Side-chain requirements of a nanobody against an anticodon-binding domain-containing protein

The site considered here, on an anticodon-binding domain-containing protein, poses a problem of mixed chemistry. Aliphatic and aromatic side chains lie among arginines, aspartates and small polar groups, spread over helix, strand and loop. A binder has to cover the nonpolar surface while compensating any charged or polar group that it deprives of water.

The target sequence is: MDKKIAPIKIAVLPLVRNKPELVKKAKEVYQLLKPHFVCQYDELGSIGRRYRRQDEIATIFCLTVDFESLKQDDLTIRDRDTMKQERVKIKDLVKVLEKKLKE

The starting nanobody sequence is: EVQLVESGGGLVQPGGSLRLSCAASGFTFSAYDIIGWVRRAPGKGEELVARLFSAVGVTSYADSVKGRFTISADISKNTAYLQMNSLRVEDTAVYYCARLYSWDDFDNGDADYWGQGTLVTVSS

In silico complex, binder last:
Amino acid sequence: MDKKIAPIKIAVLPLVRNKPELVKKAKEVYQLLKPHFVCQYDELGSIGRRYRRQDEIATIFCLTVDFESLKQDDLTIRDRDTMKQERVKIKDLVKVLEKKLKE
Amino acid sequence: EVQLVESGGGLVQPGGSLRLSCAASGFTFSAYDIIGWVRRAPGKGEELVARLFSAVGVTSYADSVKGRFTISADISKNTAYLQMNSLRVEDTAVYYCARLYSWDDFDNGDADYWGQGTLVTVSS
């Protein structure tokens, strides 16, 4: 699906919802991104089901906040089109995503 | 019919290595599947030793195997693996591959598909 017509560009996902520190971090990331991008927060079901749900609506980038994120202040970005992932520091996140969406 | 088939078990001396394989049939592993390896030792309950969410490369290991075991998957071959190094007598168990519902704490209801198991015996 064309990036232009995807209803949500970016999804923010905690790895699990039963760890409050992860959920809190993921919601903080969502609030950071919300003024800049059309984005969604999703903690429903398991991580695999969240990813499948985002694929159904053609979300371009899925960001996962995991336990390493709590230590390193980073997260993973998975690209729908390339099916590749990378870790990005949260401080750089807006800049990195602005660049990826223009490409 | 959906099946998970483990292989690669056997008899090995302490300090040795084995590589277990888990081939899926009747469905294709997705990067969005959570794959686990569970072992059942004689007289003991089930222990989740390793799990993987391939989409973002997240793994977790039981403390008893950390640094010695490595879970991986090759989606193109529809196969998951458990590399077991520096094996100990205490690693003797039947090892099962499973597809897990969630990343949370494992219990008996957390998997939708299980293999039949492969026996690993570590003995001098």

All structures and effects on binding described here are computed by a model, and none is measured in the laboratory. Residues are numbered sequentially along each chain, not by an antibody convention.

In the starting design, Tyr32, Asp33 and Ile34 of CDR1 and Phe53 of CDR2 meet the target's helical stretch from Ile47 to Asp55. Further along CDR2, Ala55 and Val56 lie against target strand residues Arg78, Thr64 and Thr76, and Val58 touches target Leu15 and Asp66. Trp103 and Asp104 of CDR3 face the target loop from Leu15 to Asn18. Each step mutates the best design so far and is compared with it.

1. With D104E, predicted binding is stronger. Binder Asp104 rests on target Val16 and hydrogen-bonds to Asn18. Glu104 lies against both, hydrogen-bonds to the backbone of target Arg17 and forms a salt bridge with Arg50. The charge is unchanged, so the benefit probably comes from the extra methylene, which lets the carboxylate reach new partners. The mutation is carried forward.

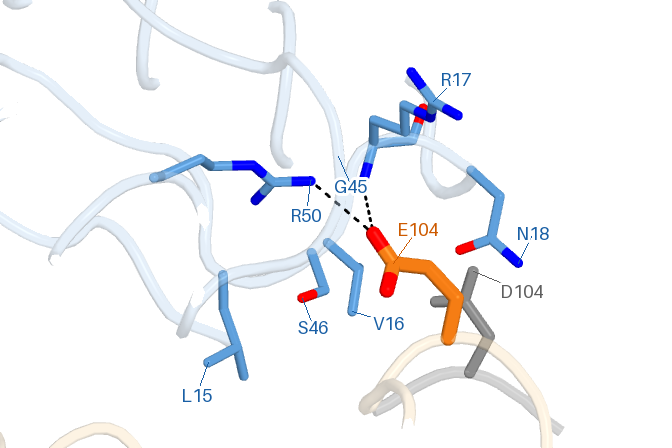
D104E is shown near target Val16, Arg17, Asn18 and Arg50, with the old side chain in gray, the new one in orange and target residues in blue. Throughout, dashed lines are the polar contacts of just the one model drawn; the description keeps to bonds found in a majority of the models.

2. F29L ranks about the same. Neither phenylalanine nor leucine at this CDR1 position keeps a lasting contact with the target, which may be why exchanging one hydrophobic residue for the other matters little. The binder keeps Phe29.

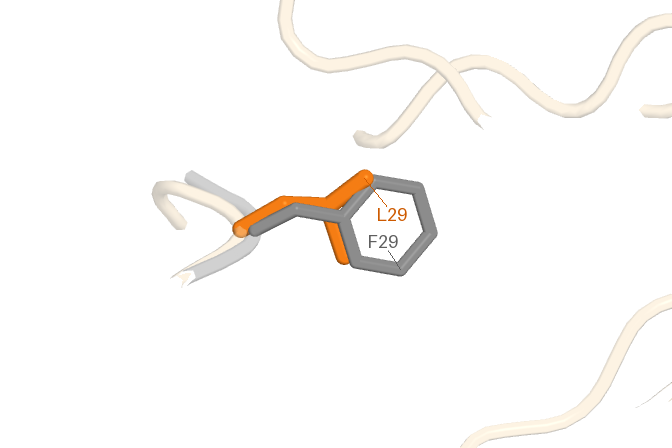
F29L is shown with no target residue close enough to draw.

3. F53L produces a large predicted loss. The ring of binder Phe53 covers target Ile47, Gly48 and Tyr51, whereas the leucine variant cannot be placed reliably on the target. Glycine leaves the helix surface open, and a flat ring plausibly fits there better than a shorter, branched side chain. Phe53 stays.

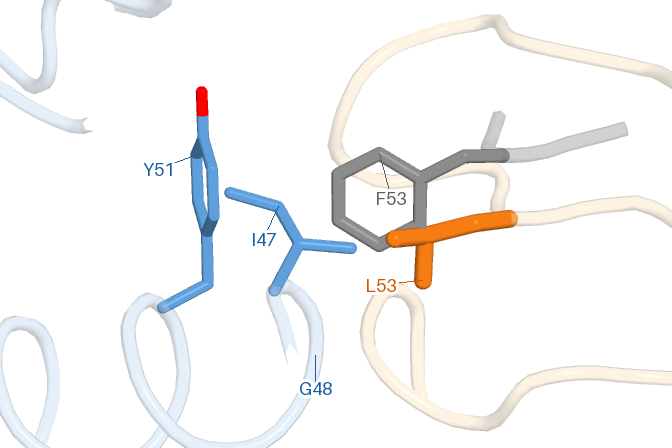
F53L is shown with target Ile47, Gly48 and Tyr51.

4. D33Y underperforms in silico. Binder Asp33 forms a salt bridge with target Arg52, which a neutral tyrosine cannot reproduce. The variant's binding geometry is uncertain, so lost charge and added bulk both remain possible causes. Asp33 is retained.

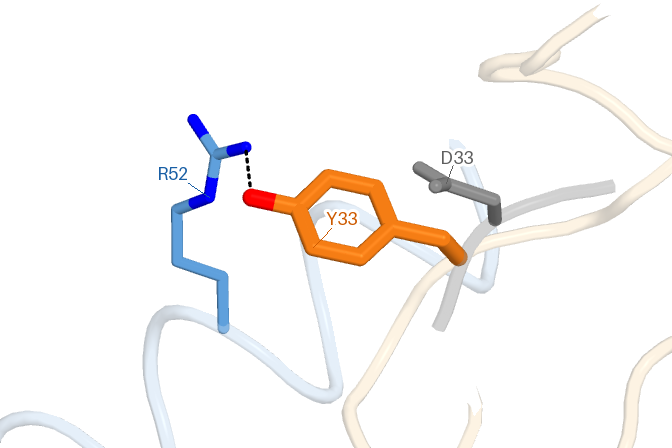
D33Y is shown beside target Arg52.

5. The A55L variant is expected to be a much weaker binder. Binder Ala55 sits against target Arg78 and hydrogen-bonds to it through the main chain, while the leucine variant yields no dependable complex. A backbone bond requires close approach, which a larger side chain may prevent. The mutation is dropped.

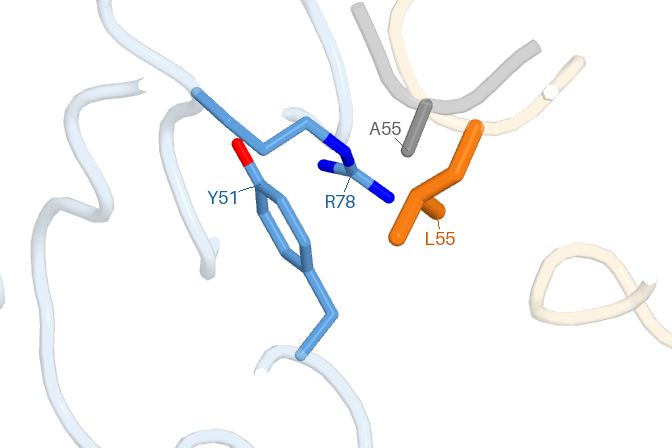
A55L is shown with target Tyr51 and Arg78.

6. S54T/E104D ranks far worse. Beforehand, binder Ser54 only grazes target Gln85 and Glu104 pairs with target Arg50; afterwards, the pose is too uncertain to read. Returning to aspartate presumably gives up the gain of step 1. The variant also amounts to the starting design plus S54T, and that design has a defined interface, so the branched threonine may add a cost of its own. Neither mutation is kept.

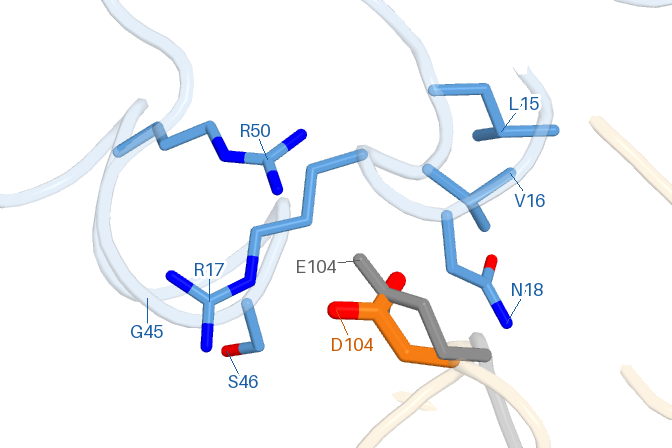
E104D is shown with target Val16, Arg17, Asn18 and Arg50.

7. Y32F leaves predicted binding essentially unchanged. Binder Phe32 lies against target Tyr51, Arg52, Asp55 and Arg78 just as Tyr32 does, but lacks the hydrogen bond to Asp55. The ring therefore seems to matter more than the hydroxyl, perhaps because that bond only replaces bonds to water. Tyr32 remains in place.

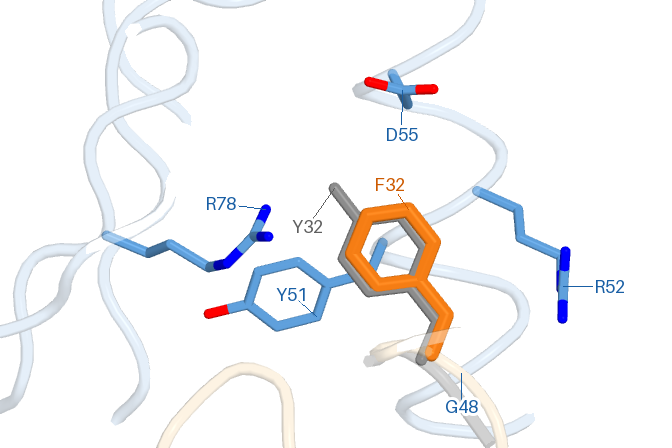
Y32F is shown among target Tyr51, Arg52, Asp55 and Arg78.

8. V56I outperforms the best design so far in silico. In that design binder Val56 touches target Thr76, while Ile56 spans Thr64 and Thr76. Threonines offer methyl groups for nonpolar packing, and the longer side chain probably fills the space over them more completely. Ile56 is carried forward.

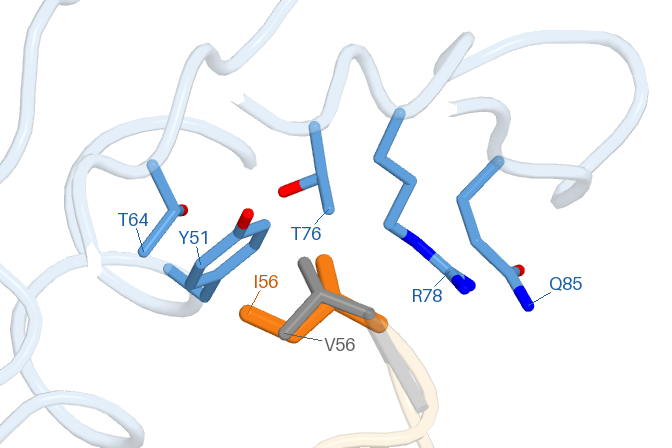
V56I is shown with target Tyr51, Thr64 and Thr76.

9. F29L, now made alongside Ile56, brings neither a predicted gain nor a loss. Binder residue 29 again makes no persistent contact with the target in either form, and Phe29 is kept.

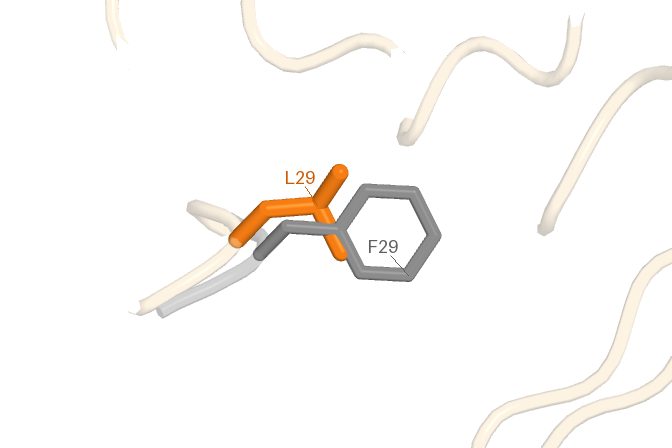
F29L is shown without target residues, none being near enough to draw.

10. For A55P/I56Y, predicted binding is much weaker. The variant has no trustworthy pose to compare with the earlier contacts of binder Ala55 with target Arg78 and of binder Ile56 with target Thr64 and Thr76. Proline may distort the CDR2 backbone and tyrosine may crowd the strand surface, but this step cannot separate the effects. Both mutations are discarded.

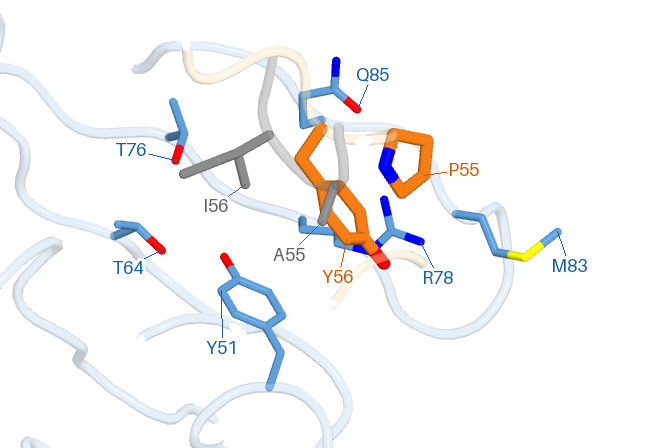
A55P/I56Y is laid onto the earlier design's pose, near target Thr64, Thr76 and Arg78.

11. Y101R gives a predicted gain. Binder Tyr101 only brushes target Ser46, whereas Arg101 makes a backbone hydrogen bond to it. No salt bridge appears for the new side chain, so the benefit may reflect a better seating of CDR3 more than the added charge. Arg101 joins the best design so far.

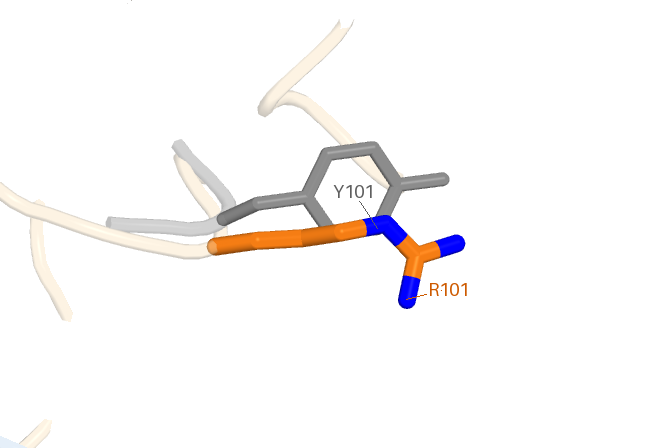
Y101R is shown with no target residue within drawing range.

12. The reversion I56V ranks worse. Binder Val56 still touches target Thr64 and Thr76 and also meets Tyr51, but binder Ile34 loses its packing against target Ile47. The result agrees with step 8, while showing that merely reaching Thr64 does not explain isoleucine's advantage. The smaller residue may let the binder settle differently, at a cost elsewhere. Ile56 stays.

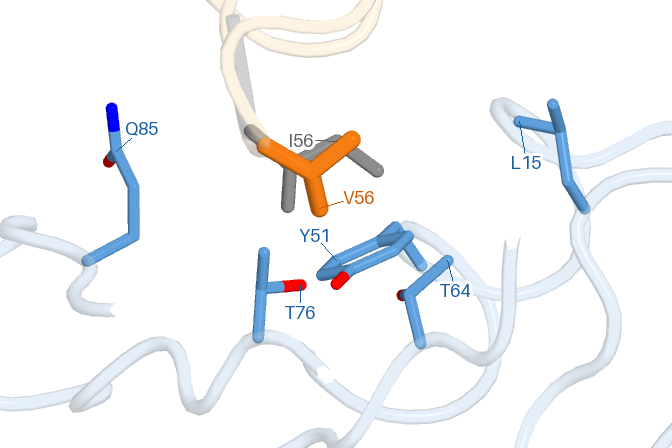
I56V is shown with target Tyr51, Thr64 and Thr76.

13. F53G underperforms in silico by a wide margin. Glycine removes the binder side chain that covers target Ile47, Gly48 and Tyr51, and no reliable arrangement of the complex emerges. Together with step 3, this suggests that the helix needs the broad surface of the ring. Phe53 is retained.

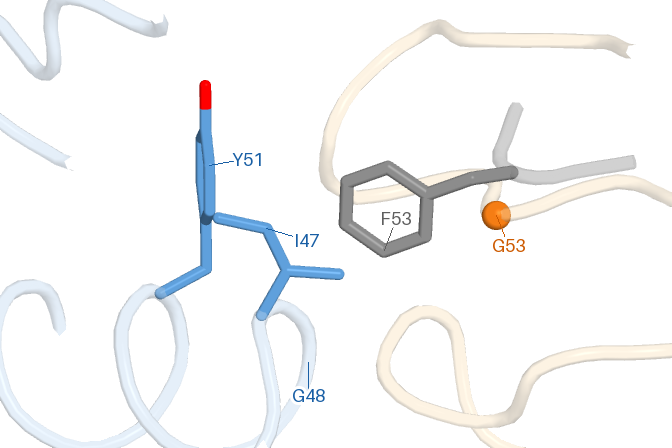
F53G is shown against target Ile47, Gly48 and Tyr51.

14. A55P on its own causes a large predicted loss. Binder Pro55 lacks alanine's backbone hydrogen bond to target Arg78 and makes only marginal contact with Arg78 and Gln85. In CDR1, Tyr32 gains contact with target Gly48, but Asp33 loses its salt bridge to target Arg52, so the disturbance appears to spread between loops. Proline alone could thus account for step 10, which leaves the effect of I56Y unknown. Ala55 is kept.

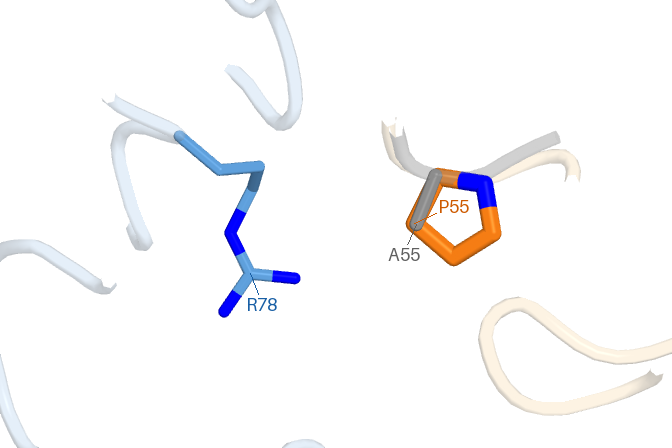
A55P is shown beside target Arg78.

15. The F29L/G109P variant is expected to be a stronger binder. Neither position holds a steady contact with the target before or after, although binder Glu104 gains a backbone hydrogen bond to target Asn18. Proline restricts backbone motion and might hold CDR3 in a suitable shape. The neutral results for F29L in earlier designs fit that reading, but G109P is not tested alone, so the gain belongs to the pair. Both are carried forward.

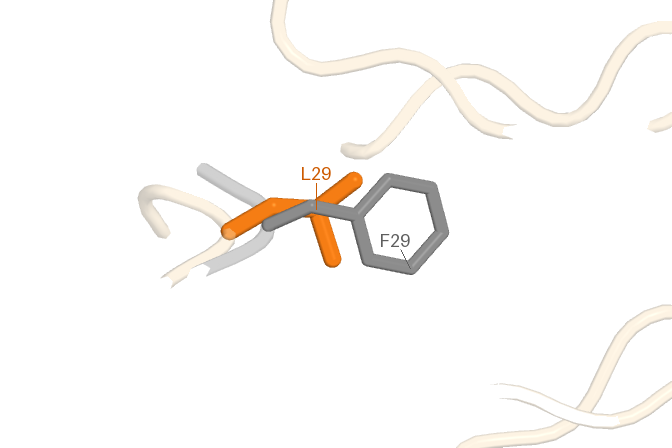
F29L is shown with no target residue near enough to include.

16. E104Y ranks far worse. Binder Glu104 packs against target Val16 and Asn18, hydrogen-bonds with Arg17 and Asn18, and pairs with Arg50; the placement of the tyrosine variant is unresolved. A bulky neutral ring is probably a poor substitute for a carboxylate between a loop backbone and an arginine. Glu104 remains.

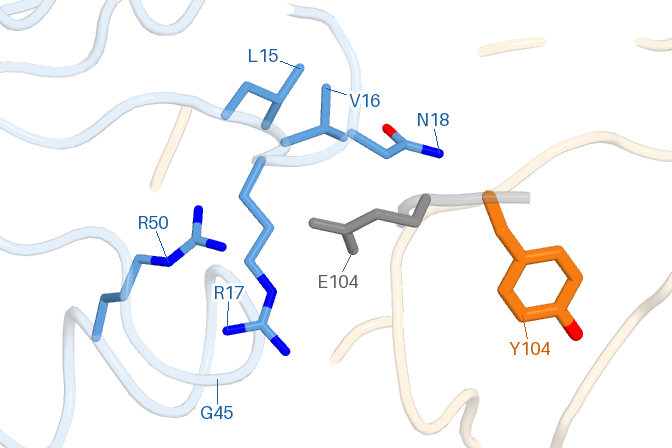
E104Y is laid onto the earlier design's pose, near target Val16, Arg17, Asn18 and Arg50.

17. With S30L, predicted binding is weaker. Binder Ser30 lightly touches target Arg52, and Leu30 finds no lasting partner. Elsewhere, binder Asp33 loses its salt bridge to target Arg52, and binder Ala55 loses its hydrogen bond and packing with target Arg78. Ala55 and Ile56 now touch target Tyr51. The larger residue seems to shift the binder, trading polar anchors for packing that does not compensate. Ser30 is kept.

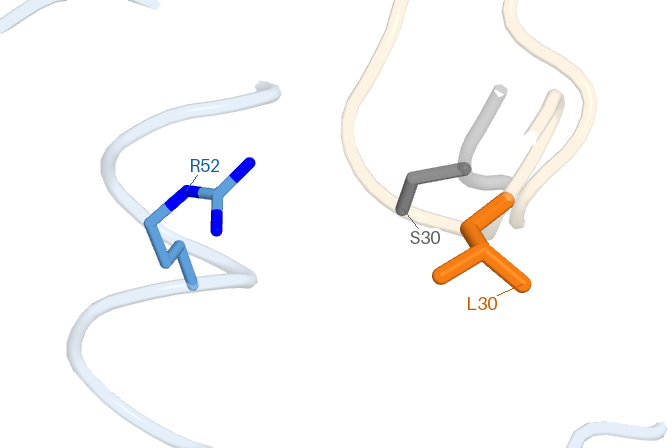
S30L is shown near target Arg52.

The best design overall is that of step 15, which carries F29L/V56I/Y101R/D104E/G109P. It ranks far better than the starting design, and its interface is predicted with confidence.

Its sequence is: EVQLVESGGGLVQPGGSLRLSCAASGFTLSAYDIIGWVRRAPGKGEELVARLFSAIGVTSYADSVKGRFTISADISKNTAYLQMNSLRVEDTAVYYCARLRSWEDFDNPDADYWGQGTLVTVSS

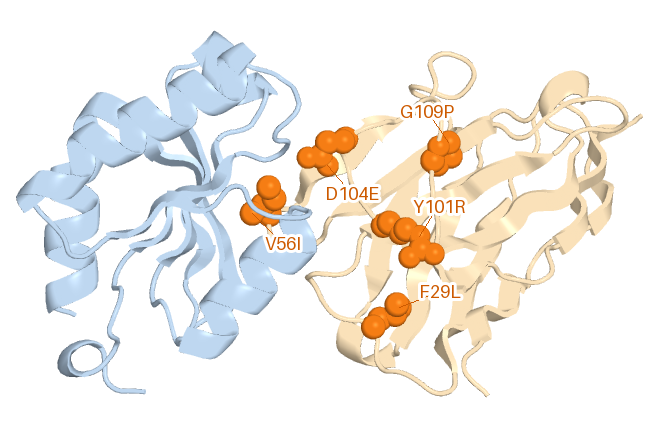
The final complex is shown with the target in pale blue, the binder in pale orange and the side chains that differ from the start as orange spheres.

Against this target, the predictions favor aromatic cover of the helix, supported by acidic partners for its arginines. Binder position 53 is best served by phenylalanine over target Ile47, Gly48 and Tyr51, while position 32 accepts tyrosine or phenylalanine. Binder Asp33 pairs with target Arg52, and position 104 favors both the charge and the reach of glutamate for target Arg50 and the nearby loop. On the strands, the preference is for a small alanine at binder position 55, with its backbone bonded to target Arg78, and for isoleucine at 56 over the threonines.

The predictions also favor binder Arg101, with its backbone bond to target Ser46, and the combination of Leu29 and Pro109 outside the contact surface. Binder Ile34 and Trp103 supply nonpolar contacts with target Ile47 and with Leu15 and Val16, respectively, although neither is varied. The changes to avoid, by the same predictions, are loss of the ring at binder position 53, leucine or proline at 55, tyrosine in place of the acids at 33 and 104, leucine at 30, and possibly threonine at 54.